# An antibody Fv against a Corallococcus carboxypeptidase regulatory-like domain

An arginine in a loop of small and aliphatic residues was the most distinctive feature of the site. The target was a carboxypeptidase regulatory-like domain-containing protein from Corallococcus, possibly represented here by a single domain, and the binder was an antibody Fv. All structures and changes in binding were computed, and none was measured in the laboratory.

Target sequence: MTRPVRERVRTRLSVAIQVVGAVSGRVLTSRVGFLFPDPEQHWEPRLTSDGYHVFVGIPVGNHVVRITAPAHQPLDTAFTVPESPDDSNAVLTFALQPLPLPAIR

Starting design: VH: QVQLKESGPGLVAPSQSLSITCTVSGFSLTRYTISWIRQPPGKGLEWLGVILPTGSASYNSAFLSRLSISKDNSKSQVFLKMNSLQTDDTAIYYCVRNSPDYSDVWGAGTTVTVSS VL: DVLMTQTPLSLPVSLGDQASISCRSSQSFDYEGVEIDVEWYLQKPGQSPQLLIYKVSPRFSGVPDRFSGSGSGTDFTLKINRVEAEDLGLYYCFQSSHDPPTFGGGTKLEIK

Predicted starting complex, target first:
């Protein structure tokens, strides 16, 4: 049984991240990558049924990340893991710009 | 209960502006993208644009110069504005919630007729 | 824009028949870096569209198993194994793999 994102946020969440296409507005769930600068830290999210990548175990504080998805430009961005996560401070949305369509004639 | 309800003017004269309000309930606009789609009579569905949880909007290029989408998260309302209406803008206008990989909840639609 | 061409435009059937609706795209979705986001919708008379199939083949929650989707490249098909009266209406394919998202022209499933 998959727990809802809100339950995970209340118990042990660092952040829950939704990734969307900036033009289509569609939630991106397939092959979304999160690359962190510290090679020793392999924080791996779980994808929920409502389209959130849920992270646990990221330390409190500011972090940078590279977010990738098929057919979209990578996004280099930042987020904060709060000391007391809740729906207002630990549930985030990032939008990726699409790559140009391949030239088809 | 997740619901979206469009409210629009019904009848609009050519060259005037259209304003439609989509009121949502059962979910937060800070979490979900809202799409706008229309259906002209006897024709298929047309994608107009979206507004993201972040508040950024994107538009179908055919409508870019005259279409504006905005929202008020605290009122649970999304707004569509379209300028310079012509008779071929007559359609049912829908707001639609996007979920992972698909659009899962549609409003009932509001009919807009552009006529002198 | 990617054009989605549906055939047939009208599909008269008897109840219990198998129905098949085709959607062909002007651009392959198997192209490098492109995910296949093809969906099928049913619009019953007097109602807004409802989702049937997403990502080519999975059925949306509550959709009967008589509906099936398939396809790749440029060719996508919705099949209804045994048409029931509640299946009548307008069917649309939809792609969101390429910007902007686009709908097919529609297929009317009706009793002959």
């Amino acid at each position: 049984m998959t727990r809802p994102v809100r339950e995970r946020v209340r118990t042990r969440l660092s952040v829950a991240i939704q990734v969307v296409g900036a033009v289509s507005g569609r939630v991106l769930t397939s092959r979304v990558g999160f690359l962190f600068p510290d090679p020793e830290q392999h924080w791996e999210p779980r994808l929920t049924s409502d389209g959130y990548h849920v992270f646990v175990g990221i330390p409190v504080g500011n972090h940078v990340v590279r977010i990738t998805a098929p057919a979209h430009q990578p996004l280099d961005t930042a987020f904060t893991v709060p000391e007391s996560p809740d729906d207002s401070n630990a549930v985030l949305t990032f939008a990726l710009q699409p790559l140009p369509l391949p030239a088809i004639r | 209960q997740v619901q979206l309800k469009e409210s629009g003017p019904g009848l609009v004269a050519p060259s005037q502006s259209l304003s439609i309000t989509c009121t949502v309930s059962g979910f937060s606009l800070t979490r979900y993208t809202i799409s706008w789609i229309r259906q002209p009579p006897g024709k298929g569905l047309e994608w107009l644009g979206v507004i993201l949880p972040t508040g950024s909007a994107s538009y179908n290029s055919a409508f870019l110069s005259r279409l504006s989408i905005s929202k008020d998260n605290s009122k649970s309302q999304v707004f569509l504005k379209m300028n310079s209406l012509q008779t071929d803008d007559t359609a049912i206008y829908y707001c639609v919630r996007n979920s992972p990989d698909y659009s899962d909840v549609w409003g009932a639609g509001t009919t807009v007729t552009v006529s002198s | 824009d990617v054009l989605m061409t549906q055939t047939p435009l009208s599909l008269p059937v008897s109840l219990g028949d198998q129905a098949s609706i085709s959607c062909r795209s002007s651009q392959s979705f198997d192209y490098e870096g492109v995910e296949i986001d093809v969906e099928w919708y049913l619009q019953k008379p007097g109602q807004s569209p409802q989702l049937l199939i997403y990502k080519v083949s999975p059925r949306f929650s509550g959709v009967p198993d008589r509906f099936s989707g398939s396809g790749s490249g440029t060719d996508f098909t919705l099949k209804i194994n045994r048409v029931e009266a509640e299946d009548l209406g307008l069917y649309y394919c939809f792609q969101s793999s390429h910007d902007p998202p686009t709908f097919g022209g529609g297929t009317k499933l009706e009793i002959k």

Residues are numbered sequentially along each chain, not by an antibody convention. Binder residues are labelled heavy or light, and all others belong to the target. In the starting model, that arginine, Arg26, formed a salt bridge with light Glu39 and hydrogen bonds with heavy Ser103 and light Ser96. Each trial was built on the best design so far, called the working design, and compared with it.

## Heavy-chain contacts near Val20 and Gly25

Trial 1 combined heavy Leu52→Thr and heavy Asn98→Gln. The leucine had packed against target Val20 and Ala22, while the asparagine had only grazed Ser24, Gly25 and Arg26. After these changes, the binder was predicted to show a large loss in affinity. No reliable pose emerged. A short, polar threonine may have covered the hydrophobic patch poorly, but the two effects could not be separated.

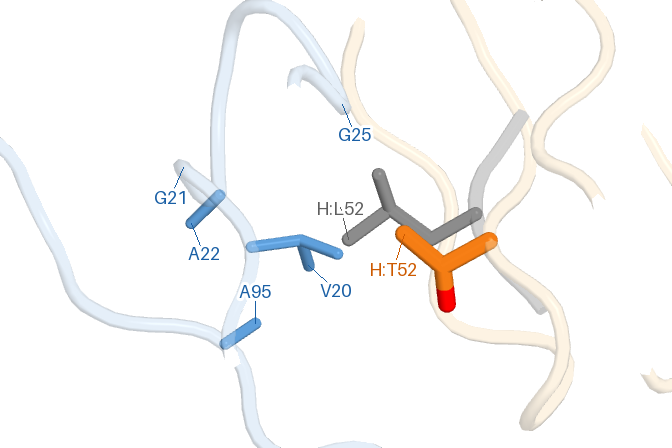
Heavy Leu52→Thr near target Val20 and Ala22, with the old side chain gray, the new one orange and target residues blue. In every panel, a dashed line is a polar contact in that particular model; a bond that most other predictions lack is treated as absent in the text.

Trial 2 paired heavy Arg31→Leu with heavy Pro100→Glu. The arginine had hydrogen-bonded to the backbone of Asp87 and rested on Val91, and the proline had lain against Val27, Asp50 and Gly51. The binder bearing both was predicted to stick far less well than the working design. Its placement was again uncertain. Leucine lacks arginine's hydrogen-bonding group, and a glutamate near Asp50 could have been repelled.

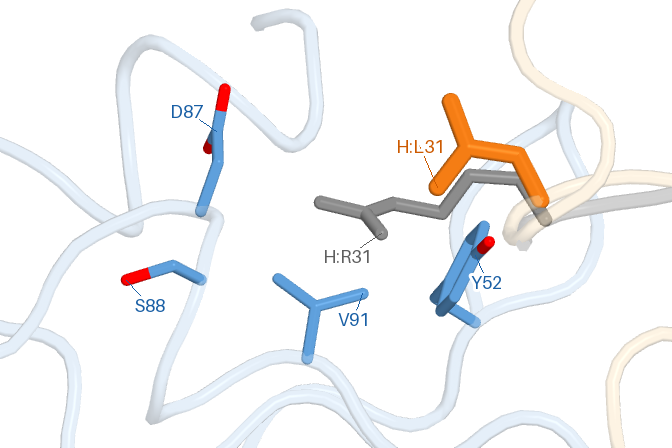
Heavy Arg31→Leu, laid onto the earlier design's pose, near target Asp87 and Val91.

Trial 3 introduced heavy Thr33→Ile and light Glu35→His. The threonine had packed on Gly25 and hydrogen-bonded to its backbone, and the glutamate had hydrogen-bonded to Ser30. The pair was classed as affinity-reducing in the prediction. Heavy Ile33 touched Val20 and Gly25, but both hydrogen bonds disappeared, along with some packing on Val23, Ser24 and Pro98. The added hydrophobic contact apparently did not make up for these losses.

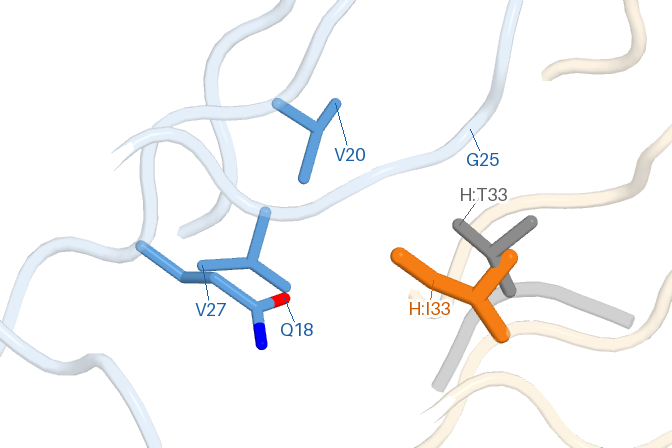
Heavy Thr33→Ile near target Val20 and Gly25.

## The Ala22–Ser24 stretch and Leu101

Trial 4 made light Tyr31→Pro and light His98→Phe. The tyrosine had brushed target Pro102, and the histidine had packed on Leu101. With these changes, the binder was predicted to gain affinity, and both were carried forward. Light Pro31 made no stable contact, while light Phe98 stayed on Leu101. A nonpolar ring plausibly suited the leucine better, although the proline might also have helped by stiffening CDR-L1.

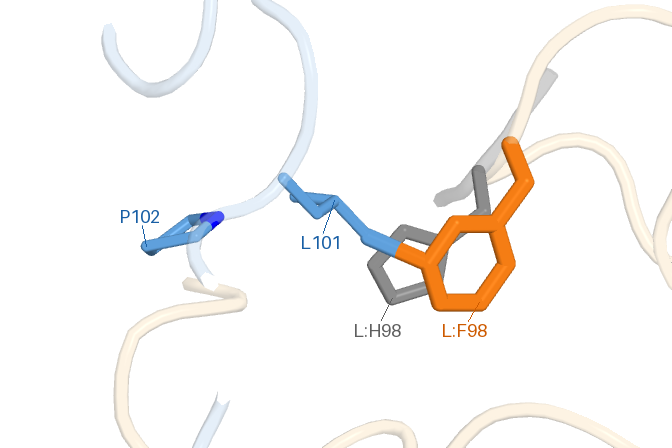
Light His98→Phe beside target Leu101 and Pro102.

Trial 5 tested heavy Ser58→Asn with heavy Pro100→Asn. The serine had packed on Val23, and the proline on Val27 and Asp50. This variant was expected to bind less well than the working design. Heavy Asn58 kept its contact, but heavy Asn100 only skimmed the proline's former site. New hydrogen bonds to Ser24 and Arg26 appeared elsewhere, while light Ser96 lost its bond to Arg26. Both replacements of heavy Pro100 had accompanied losses, suggesting a role for its compact, rigid ring.

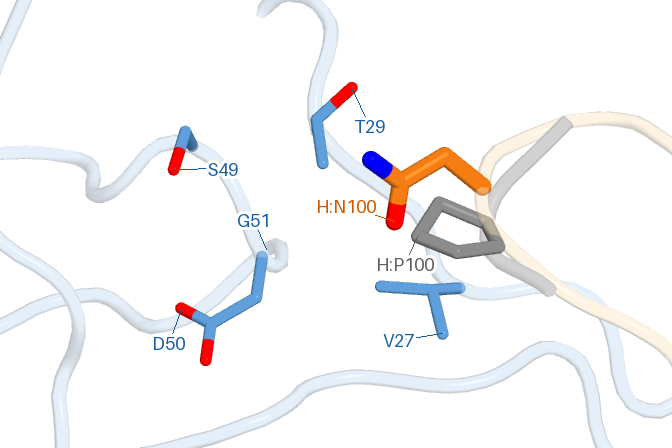
Heavy Pro100→Asn near target Val27, Ser49, Asp50 and Gly51.

Trial 6 altered CDR-L3 with light Asp99→Asn and light Pro101→Ala. The aspartate had contacted Val23 and Pro98, and the proline Ser24. The prediction placed this mutant among the affinity-reducing ones. The pose shifted, the loop lost its packing on Pro98 and Ser24, and heavy Thr33 lost its bond to Gly25, though other contacts formed. The original pair may have helped to position the whole Fv.

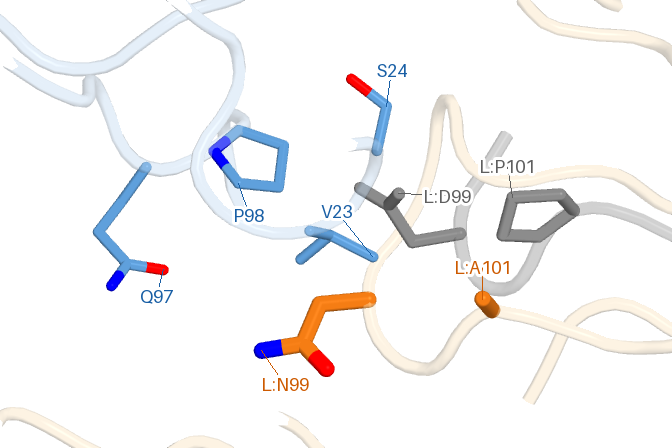
Light Asp99→Asn and light Pro101→Ala near target Val23, Ser24 and Pro98.

Trial 7 changed only heavy Leu52→Met, at the contact with Val20 and Ala22. After this change, predicted affinity fell sharply. Methionine touched the same residues, and heavy Trp47 and heavy Val50 even gained contacts, so the contacts did not explain the result. Together with trial 1, it suggested that leucine's particular size and branched shape mattered.

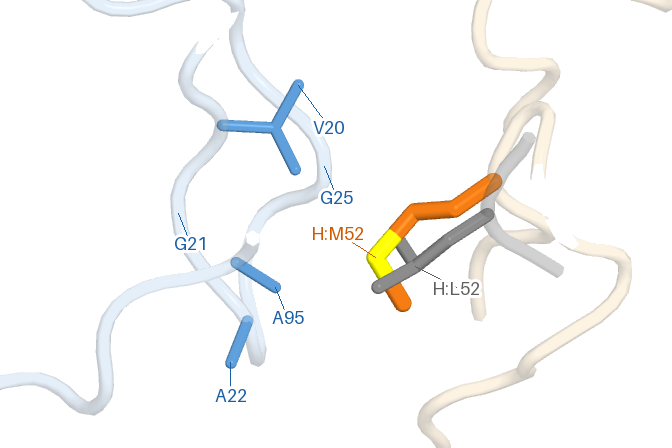
Heavy Leu52→Met against target Val20 and Ala22.

## Arg26 and the surrounding contacts

Trial 8 combined light Phe94→Tyr and light Ser96→Ala. The phenylalanine had barely reached Arg26, and the serine had hydrogen-bonded to it. The binder bearing these changes was predicted to stick better, and it became the working design. Light Tyr94 remained marginal, while light Ala96 packed on Arg26. The serine's hydrogen bond thus seemed dispensable, perhaps because the arginine had an acidic partner nearby, but neither change could be credited alone.

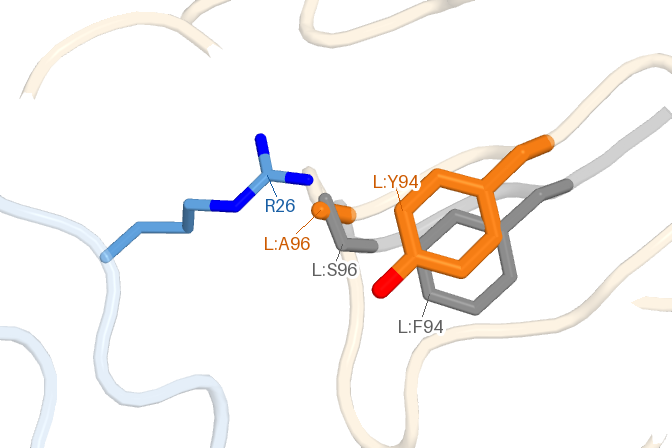
Light Ser96→Ala and light Phe94→Tyr around target Arg26.

Trial 9 introduced heavy Thr33→Ser and heavy Asp101→Tyr. The threonine had both bonded to and packed on Gly25, whereas the aspartate had lain at the fringe of Arg26. The pair was computed to be strongly affinity-reducing. Serine kept the hydrogen bond but not the packing. Tyrosine packed on Val27 and Ser49 and bonded to the latter's backbone, yet heavy Val50, light Asp99 and light Pro101 all lost contacts with Ser24. The bulky ring or the missing methyl group may have unsettled the fit around that loop.

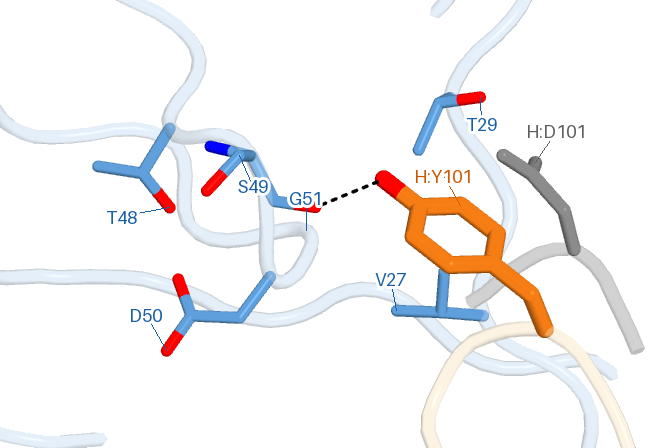
Heavy Asp101→Tyr near target Val27 and Ser49.

Trial 10 paired heavy Thr54→His with light Ala96→Gly, at residues that had packed on Thr93 and Arg26, respectively. After these changes, the modelled affinity dropped steeply. No dependable pose was found. Histidine may have been too large beside Thr93, or glycine may have left a gap and loosened CDR-L3.

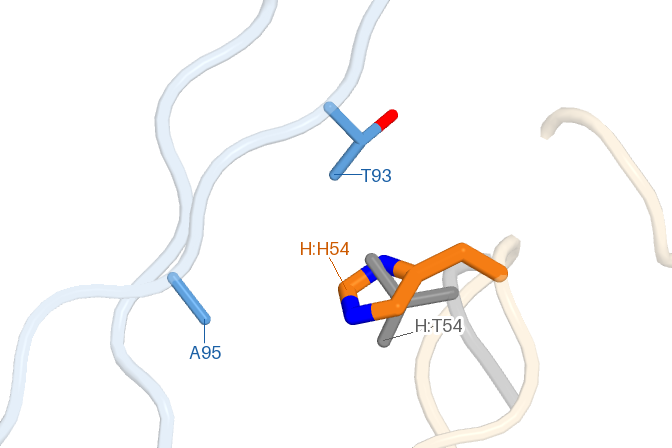
Heavy Thr54→His near target Thr93 and Ala95.

Trial 11 made heavy Ser58→Asn and light Phe98→His. The serine had bonded to the backbone of Ala22 and packed on Val23, and the phenylalanine had rested on Leu101. This binder was predicted to hold the target less well than the working design. All these contacts persisted, leaving no clear structural explanation. The result agreed with a preference for phenylalanine at light position 98, but heavy Asn58 had also been present in the loss of trial 5.

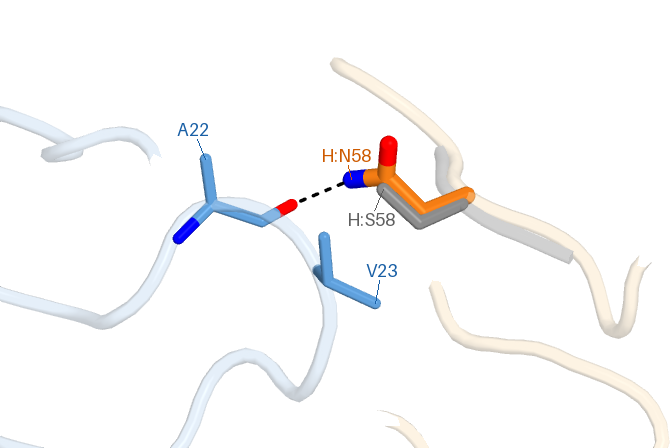
Heavy Ser58→Asn beside target Ala22 and Val23.

## The Ala71 loop and the heavy-chain loops

Trial 12 consisted of light Gly33→Phe alone. The glycine had formed a backbone-to-backbone hydrogen bond with Ala71. The change was classed as affinity-enhancing in the prediction and was retained. Phenylalanine preserved the bond and packed on Ala71 and Pro102. Light Pro31 gained a backbone hydrogen bond to target Arg31, light Glu35 packed on Ser30, and heavy Ser58 bonded to the backbone of Val23. The ring probably covered a nonpolar surface that glycine could not reach and helped to seat CDR-L1.

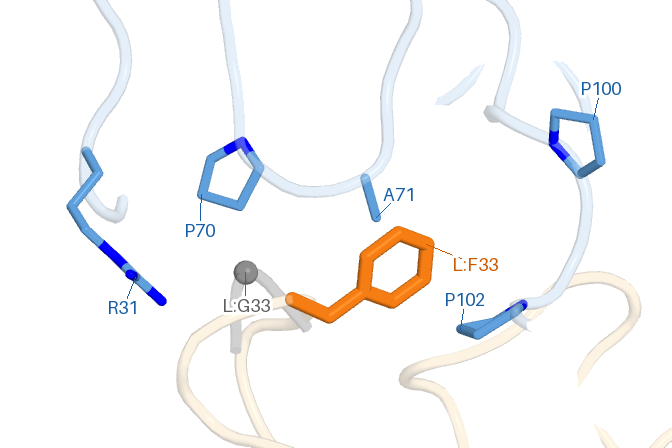
Light Gly33→Phe against target Ala71 and Pro102.

Trial 13 tested heavy Ser99→Thr and light Ser97→Leu. Neither serine had made a lasting contact with the target. With both replaced, the binder was predicted to lose much affinity. Light Leu97 reached Ala71, heavy Thr99 made no stable contact, and Arg26 gained polar partners, but heavy-chain packing on Ala22, Ser24 and Val91 vanished. Either serine may have supported the shape of its loop.

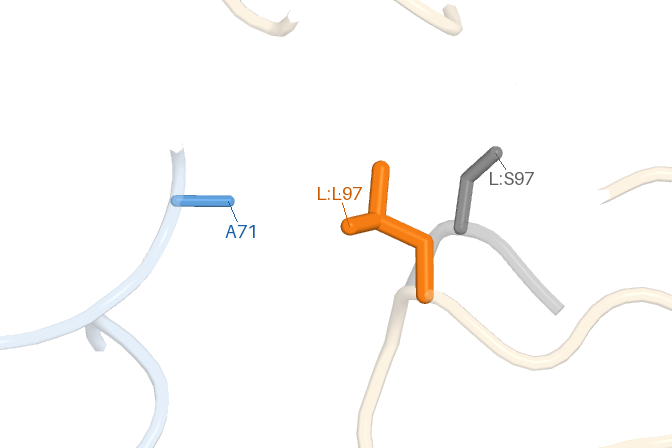
Light Ser97→Leu near target Ala71.

Trial 14 combined heavy Asn98→Val and heavy Ser99→Thr. The asparagine had only grazed Arg26, and the serine had no stable contact. The binder bearing this pair was expected to stick far worse than the working design. Valine packed on Arg26 and threonine brushed it, but heavy Leu52 left Ala22 and light Glu35 lost its salt bridge with target Arg31. Adjacent β-branched residues may have distorted CDR-H3.

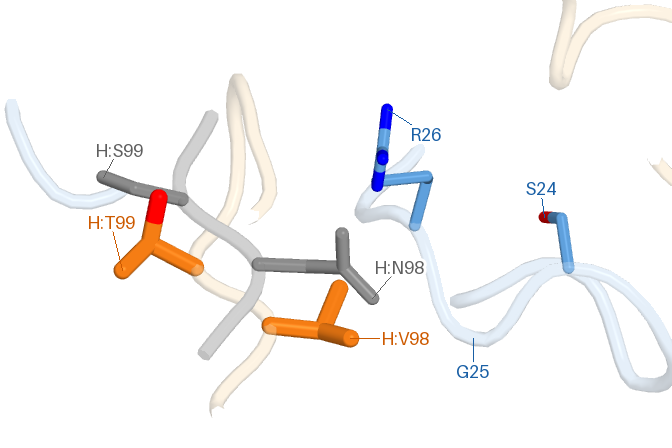
Heavy Asn98→Val and heavy Ser99→Thr near target Ser24, Gly25 and Arg26.

Trial 15 made the single change heavy Arg31→Ser. In the working design, this arginine had formed a salt bridge with Asp87, packed on Val91 and bonded through its backbone to Gln18. The mutant was computed to be affinity-reducing. Only the backbone bond survived, and light Glu35 also lost its salt bridge. Consistent with trial 2, the position appeared to need both length and positive charge.

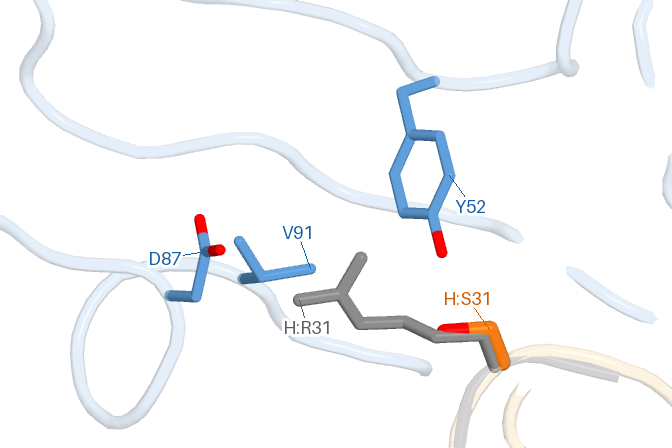
Heavy Arg31→Ser near target Asp87 and Val91.

Trial 16 paired heavy Ser56→Val with light Phe33→Gly. The serine had made no stable contact, while the phenylalanine had bonded to Ala71 through its backbone and packed on Ala71 and Pro102. After these changes, a large loss in affinity was predicted. Heavy Val56 did not engage the target, light Gly33 barely met it, and light Pro31 and light Glu35 lost their bonds to target Arg31. Given trial 12, removing the ring probably contributed, though the valine may have added to the loss.

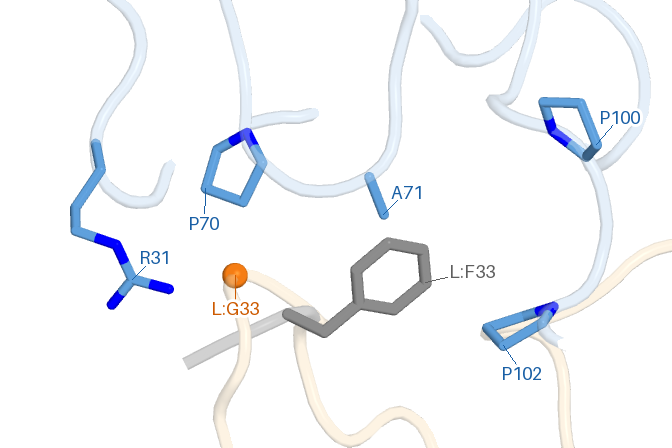
Light Phe33→Gly near target Ala71 and Pro102.

Trial 17 introduced heavy Thr54→Ile and heavy Ser99→Thr. The threonine had packed on Thr93, and the serine had again lacked a stable contact. This binder was predicted to attach far more weakly than the working design. It had no trustworthy pose. Both larger residues tried at heavy position 54, and every variant containing heavy Thr99, had fared much worse, so either change could have been responsible.

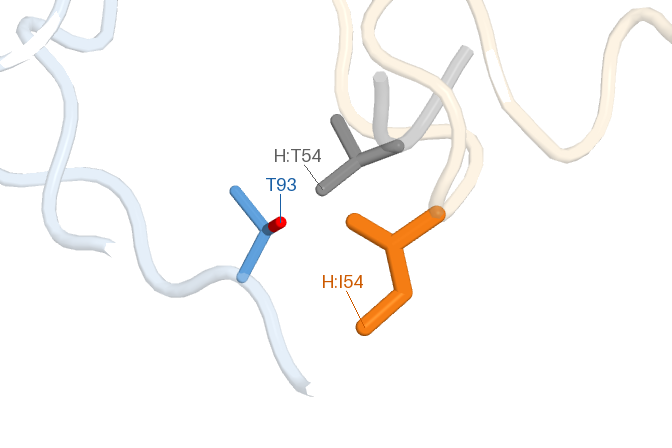
Heavy Thr54→Ile beside target Thr93.

## The interface as a whole

The best design was that of trial 12, which had a confidently modelled interface and was predicted to bind far better than the starting Fv. It carried light Tyr31→Pro, Gly33→Phe, Phe94→Tyr, Ser96→Ala and His98→Phe, with the heavy chain unchanged.

Final design: VH: QVQLKESGPGLVAPSQSLSITCTVSGFSLTRYTISWIRQPPGKGLEWLGVILPTGSASYNSAFLSRLSISKDNSKSQVFLKMNSLQTDDTAIYYCVRNSPDYSDVWGAGTTVTVSS VL: DVLMTQTPLSLPVSLGDQASISCRSSQSFDPEFVEIDVEWYLQKPGQSPQLLIYKVSPRFSGVPDRFSGSGSGTDFTLKINRVEAEDLGLYYCYQASFDPPTFGGGTKLEIK

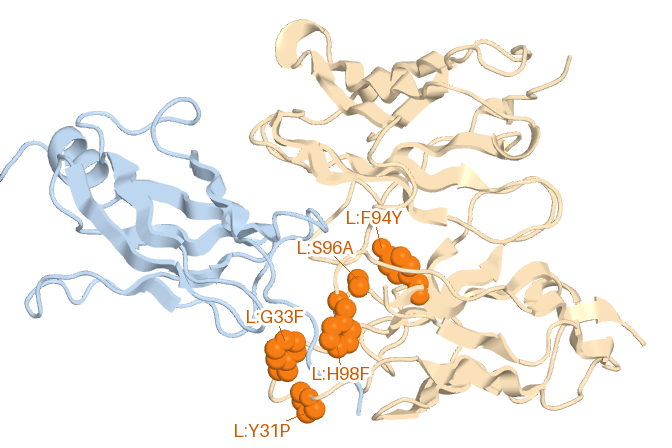
The whole final complex, with the target pale blue, the binder pale orange and side chains that differ from the start as orange spheres.

The predictions favored aromatic cover for the target's nonpolar loops, most clearly light Phe33 on Ala71 and Pro102 and, less certainly, light Phe98 on Leu101. They also favored complementary charges: heavy Arg31 opposite Asp87, light Glu35 opposite target Arg31, and light Glu39 and heavy Asp104 around Arg26, with a small alanine at light position 96.

Elsewhere, the preferred designs kept closely fitted side chains. These were heavy Leu52 on Ala22, heavy Thr33 on Gly25, heavy Thr54 on Thr93, heavy Pro100 on Val27, Asp50 and Gly51, and heavy Ser58, light Asp99 and light Pro101 along Val23 and Ser24. The predictions argued against replacing heavy Leu52, even with methionine, or shortening heavy Arg31. On the weaker evidence of paired changes, they also disfavored enlarging heavy Thr54, altering heavy positions 98 to 101, and gaining new contacts at the expense of those along Ala22 to Gly25.